A phenylalanine on a strand of the target, a bacterial DUF1795 domain-containing protein, offers an aromatic face at a site bordered by loops rich in charged residues. The binder is a helical miniprotein of 64 residues. Nothing here was measured: every structure and every effect on binding comes from computational prediction.

Target sequence: MALLVAPTMAQPPTQGRDEPVTRFEQFMLTKGTVRVREYYEVGSLRGSLGSATFQVARAYTPGQRDYLLALQIHVTESGRLNRDRVGILDAEEVASLAAAIPQMTRMAETLRQGQDAQNTEVDFKGGSIQLTFFISKRGGAREGLAIKAGEIDSVTAFFEITDLGKIGDLLTQATAKIRELQQKR

Starting binder: SEDEDEAEDLLAEWMRKIAEKDSMATFLFVGGYLDVMELIENGESPKPALQAMRDAARKKGVIQ

In silico complex, binder last:
Amino acid sequence: MALLVAPTMAQPPTQGRDEPVTRFEQFMLTKGTVRVREYYEVGSLRGSLGSATFQVARAYTPGQRDYLLALQIHVTESGRLNRDRVGILDAEEVASLAAAIPQMTRMAETLRQGQDAQNTEVDFKGGSIQLTFFISKRGGAREGLAIKAGEIDSVTAFFEITDLGKIGDLLTQATAKIRELQQKR
Amino acid sequence: SEDEDEAEDLLAEWMRKIAEKDSMATFLFVGGYLDVMELIENGESPKPALQAMRDAARKKGVIQ
């Protein structure tokens, strides 16, 4: 009985395992029903190491009117094995990430002009995706951008900070596709 | 070649471990990774550079 009345111990989402953190991921754990998943290509970005492919996804159960919309980012690491992982953002998280891009871009510009801190790390985490850039006061090859999918056995691809603009463009396209799909029955 | 395949596998393995720990080490390692891949593309031995990278990563405590 005590365990039934202790809801405060529910769901630490990052407790060393990859539990679903989006409604889309939670739907994909459903068993015993027919599930439909549709994929709509948005684009891809090749990094200095690895790559990321952006797709809008729609998921539903046949006969039900409700559906879920998300962005899938398929992150592929460098190397012969080319491990890959899909990170997912629900539709509202895509909007939040898109809004964060100009802010992250301005921060990078400011930090490159000068920073008091020895090292600065700036990130945004949405769904099962983390976007991070790093700038060192000393400069050189001590700066870059990373896209990480997942937490446990995560897959990371690496880019230049100037690729934030290209990511922003892809998110604008993803948002446009999501809106288009929301207008359909 | 076997040496080139081994180098690429080691770089990927180290990148996985480093990416989980320290952003500065991670982005420094990306530079070294690309340098090793350039040596391989030019037909040069990657082994001295790999050893230097291994030594640096061990010194920083990001790999065994």

Each variant carries replacements in the binder and is compared with the template, the best design up to that point.

Q: What does p.Val30Leu + p.Leu34Asn do?

A: Predicted affinity is far lower. In the template's second helix, Val30 rests against target Leu49 and Phe158, and Leu34 against Ser48 and Leu49. The variant cannot be placed reliably. Extra bulk at 30 or polarity at 34 could each disturb this greasy patch.

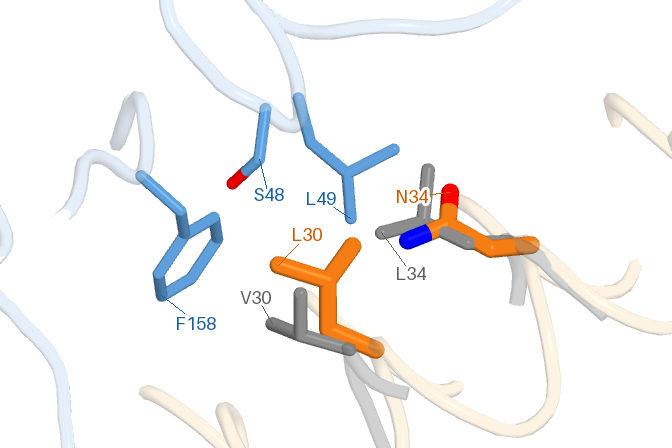
Replacements p.Val30Leu + p.Leu34Asn laid onto the template's pose near Ser48, Leu49 and Phe158, with old side chains gray, new ones orange and target residues blue. Dashes in these pictures mark polar contacts in a single prediction; the text follows the consensus of the predictions, so the two can differ.

Q: How does p.Phe27Leu + p.Tyr33Thr fare?

A: It is predicted to diminish binding sharply. Also in helix 2, Phe27 lies among target Phe134, Glu143, Gly144, Leu145 and Phe158, while Tyr33 touches Leu49 and hydrogen-bonds to Ser78. No convincing complex emerges. Losing either ring might be responsible.

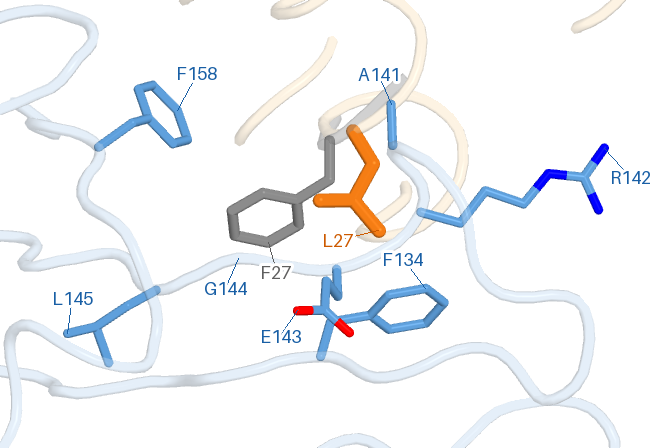
Replacement p.Phe27Leu laid onto the template's pose near target Phe134, Gly144 and Phe158.

Q: What follows from p.Val30Phe?

A: Predicted affinity falls steeply, and the binder's position becomes uncertain. Both variants that enlarge Val30 have fared badly, suggesting little spare room beside target Leu49 and Phe158.

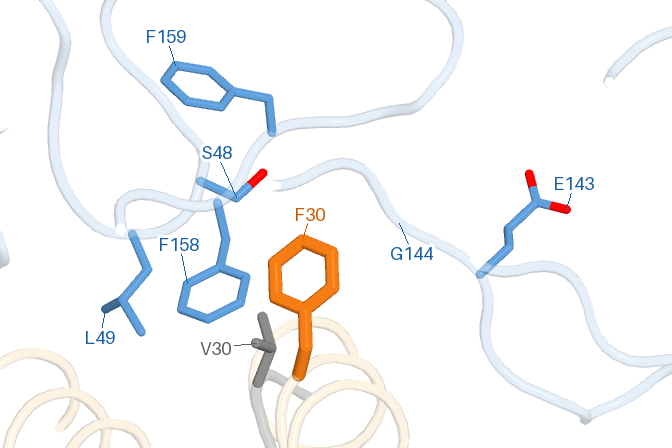
Replacement p.Val30Phe with target Leu49 and Phe158.

Q: And from p.Leu34Phe?

A: This is predicted to diminish binding greatly, leaving no dependable pose. Phenylalanine is hydrophobic like leucine, so the fit against target Ser48 and Leu49 probably depends on shape too.

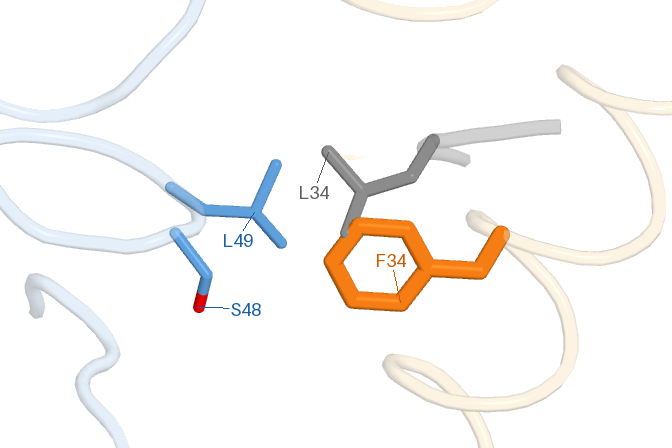
Replacement p.Leu34Phe with target Ser48 and Leu49.

Q: What is the effect of p.Arg16Lys?

A: Predicted affinity is lower. Arg16, in helix 1, forms a salt bridge with target Glu77 and sits near the like-charged Arg83. Lysine keeps the charge, yet the model cannot settle on a pose. Arginine's longer reach may matter in this arrangement.

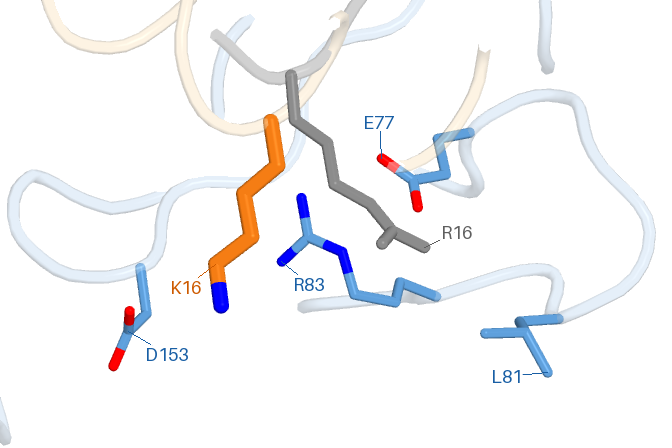
Replacement p.Arg16Lys with target Glu77, Leu81 and Arg83.

Q: What does p.Asp5Gln do?

A: It is predicted to boost binding, and the variant becomes the template. Asp5, early in helix 1, had a salt bridge with target Arg80; neutral glutamine simply lies against that residue. The binder shifts, so that its Glu8 pairs with Arg80, Leu11 meets Leu49, and Glu20 hydrogen-bonds to the backbone of Asp153. Binder Arg16 leaves both Glu77 and Arg83. The benefit plausibly comes from this wider rearrangement.

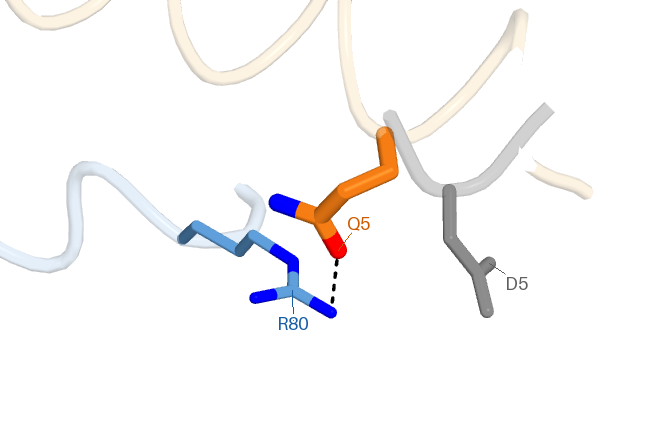
Replacement p.Asp5Gln beside target Arg80, with the old binder laid onto the new pose.

Q: How does p.Met24Phe compare?

A: Predicted affinity drops. Met24, in helix 2, touches target Asn119 and Phe134, and its backbone hydrogen-bonds to Glu121. Phenylalanine keeps the packing but loses that bond, and binder Thr26, Phe27 and Leu28 give up contacts with Phe158, Phe133 and Phe134, respectively. The rigid ring may unseat the helix.

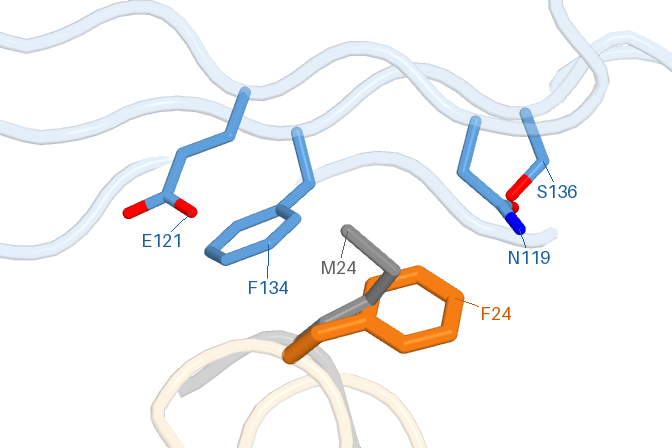
Replacement p.Met24Phe with target Asn119, Glu121 and Phe134.

Q: What happens with p.Phe27Tyr?

A: Predicted affinity is much lower, with no trustworthy placement. Phe27 now nestles among target Thr132, Phe133, Phe134, Gly144, Leu145, Ala146 and Phe158. Tyrosine adds only a hydroxyl, which this largely nonpolar pocket probably has no room or partner for.

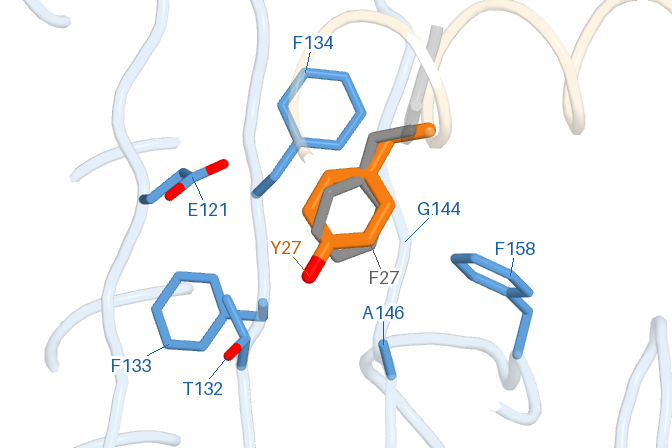
Replacement p.Phe27Tyr with target Thr132, Phe134, Ala146 and Phe158.

Q: What comes of p.Glu20Lys + p.Leu28Gln?

A: The pair is predicted to diminish binding. Glu20, in helix 1, hydrogen-bonds to the backbone of target Asp153 and Ser154. Lysine only grazes this loop, although its charge complements Asp153, and it cannot accept hydrogen bonds as a carboxylate does. In helix 2, Gln28 keeps leucine's contact with target Arg142 but loses Phe134. The binder's backbone bonds from Met24 to Glu121 and from Gly31 to Arg142 also disappear. Either replacement could contribute.

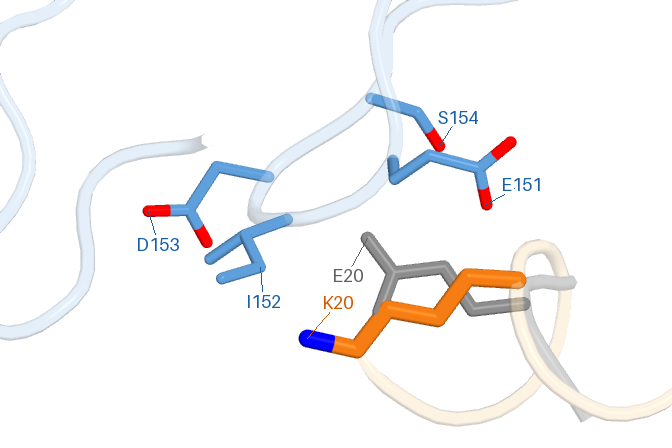
Replacement p.Glu20Lys with target Glu151, Ile152, Asp153 and Ser154.

Q: How does p.Met15Asp fare?

A: Predicted affinity plunges, and no reliable pose remains. Met15, in helix 1, leans on target Phe158. A short, charged side chain presumably removes that hydrophobic contact and is costly to shield from water.

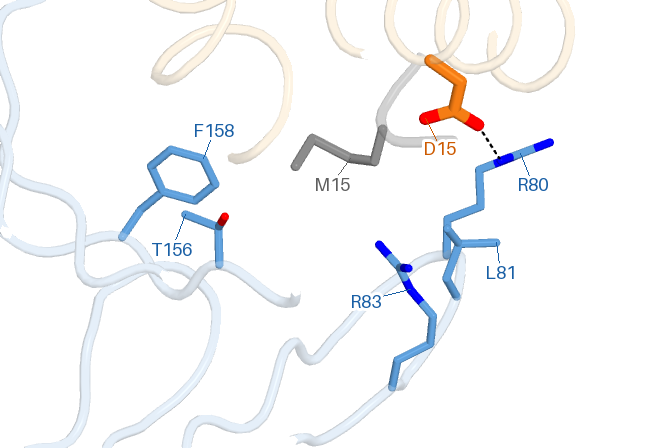
Replacement p.Met15Asp with target Leu81 and Phe158.

Q: What does p.Glu20Asp + p.Lys59Glu do?

A: Predicted affinity is higher, and both replacements enter the template. Asp20 keeps the bonds to the backbone of target Asp153 and Ser154 and adds another to Ser154, despite the like charge nearby. Position 59, in helix 3, has no lasting target contact before or after. Elsewhere, binder Leu34 meets target Arg142, and Glu38 forms a salt bridge with it. The shorter acid may suit the loop, but its contribution cannot be separated from that of Glu59.

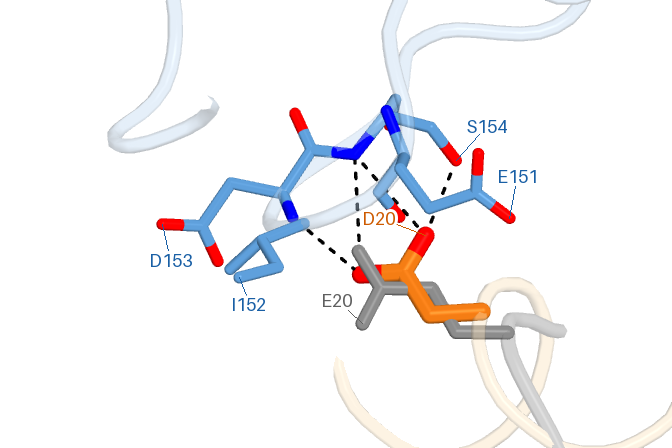
Replacement p.Glu20Asp with target Ile152, Asp153 and Ser154.

Q: What is the effect of p.Glu38Leu?

A: It is predicted to diminish binding. Leucine at this helix 2 position cannot form the salt bridge with target Arg142 and makes no consistent contact. Binder Leu34 also loses Arg142, although Leu28 gains it. The charge pair likely helps hold this part of the helix.

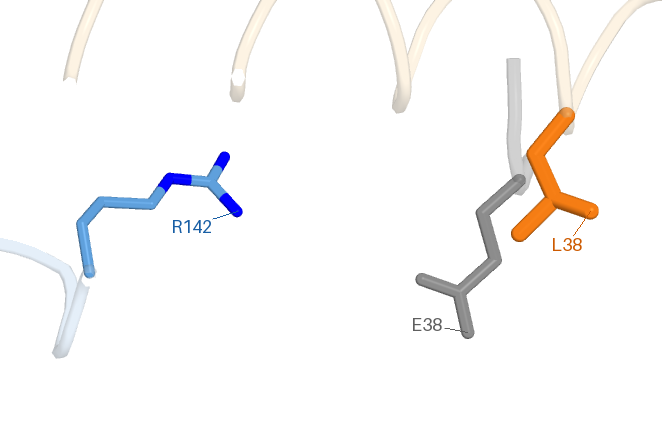
Replacement p.Glu38Leu with target Arg142.

Q: What follows from p.Phe27Val?

A: Predicted affinity is far lower, and the binder finds no convincing position. Valine is probably too small to span the pocket between target Phe134 and Phe158. Together with the leucine and tyrosine variants, this suggests a close match to phenylalanine.

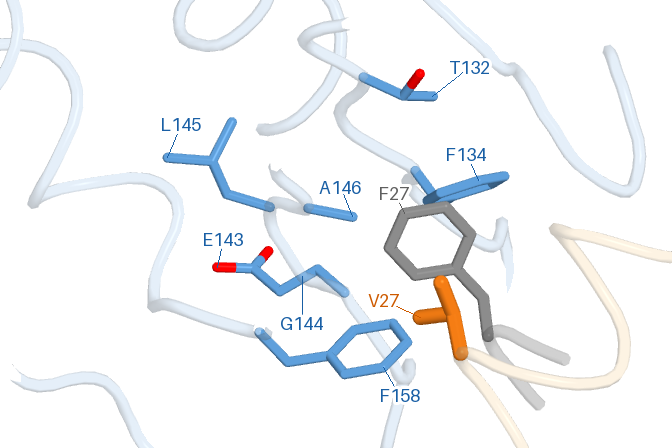
Replacement p.Phe27Val with target Phe134, Gly144 and Phe158.

Q: How does p.Tyr33Phe compare?

A: It is predicted to boost binding and is carried into the template. Both rings lie against target Leu49. Tyrosine's earlier hydrogen bond to Ser78 was already absent, so its hydroxyl may have been a burden, though the unchanged contacts do not explain the gain.

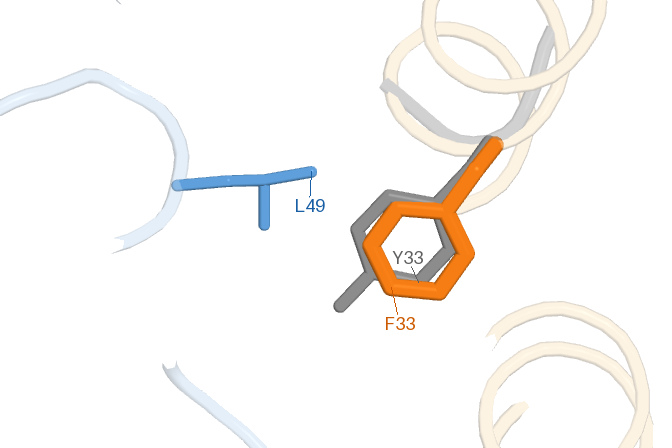
Replacement p.Tyr33Phe with target Leu49.

Q: What happens with p.Asp9Asn?

A: Predicted affinity is much lower. In helix 1, Asp9 forms a salt bridge with target Arg80, which asparagine trades for a hydrogen bond and packing. Binder Leu34 and Glu38 lose Arg142 while Leu28 and Gly31 gain it, and Phe27 loses Phe133. As the two side chains are similar in size, the missing charge is the likely cause.

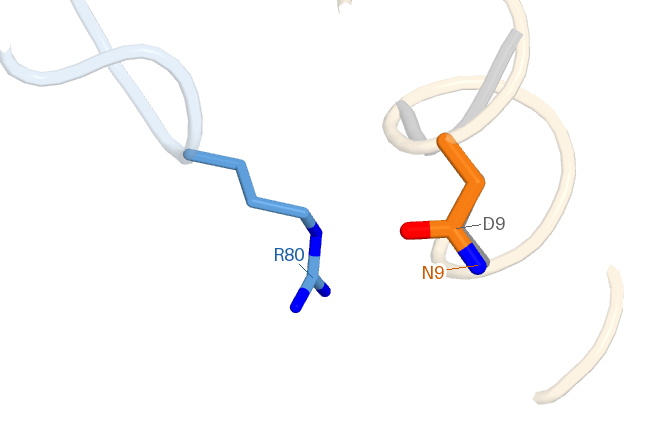
Replacement p.Asp9Asn with target Arg80.

Q: What does p.Leu11Tyr do?

A: It is predicted to diminish binding. Leu11, in helix 1, only brushes target Leu49, whereas tyrosine makes fuller contact. Binder Ser23 gains Phe134, but Phe27 moves from Thr132, Phe133 and Leu145 toward Arg142 and Glu143. The added contact seems to cost Phe27 its seating.

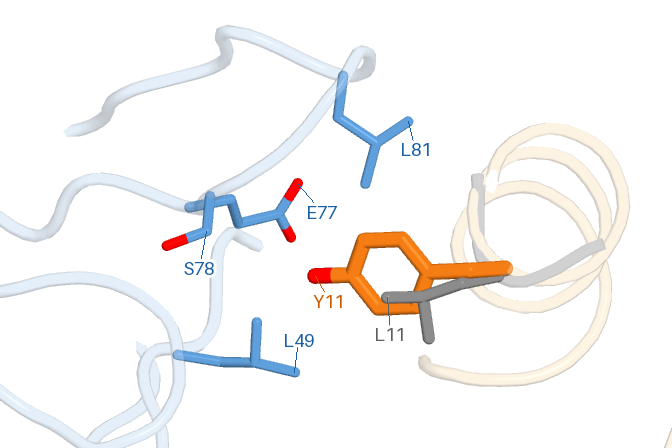
Replacement p.Leu11Tyr with target Leu49, Glu77, Ser78 and Leu81.

The best design overall carries p.Asp5Gln + p.Glu20Asp + p.Tyr33Phe + p.Lys59Glu. Its predicted affinity is far higher than that of the starting binder, and its interface is modelled with confidence.

Final binder: SEDEQEAEDLLAEWMRKIADKDSMATFLFVGGFLDVMELIENGESPKPALQAMRDAAREKGVIQ

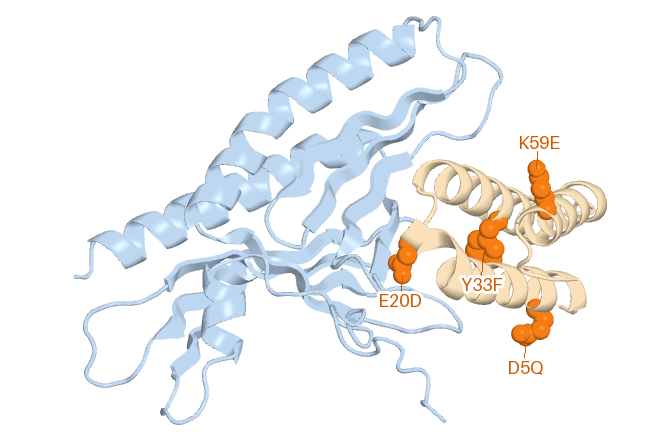
The final complex, with the target pale blue, the binder pale orange and side chains that differ from the start as orange spheres.

For this target, the predictions favor a closely fitted hydrophobic core. Binder Phe27 occupies the pocket between target Phe134 and Phe158, supported by flexible methionines at 15 and 24. Small Val30, aromatic Phe33 and aliphatic Leu34 cover target Leu49.

Around that core, they favor binder acids at 9 and 38, facing target Arg80 and Arg142, and an acid at 20 to accept hydrogen bonds from the Asp153–Ser154 loop. Neutral glutamine is preferred over aspartate at 5, so not every salt bridge needs keeping. Arginine fared better than lysine at 16 in the starting pose.

The predictions argue against larger rings at binder positions 11, 24, 30 and 34, a smaller or hydroxyl-bearing side chain at 27, an acid at 15, and removal of the charge at 9 or 38.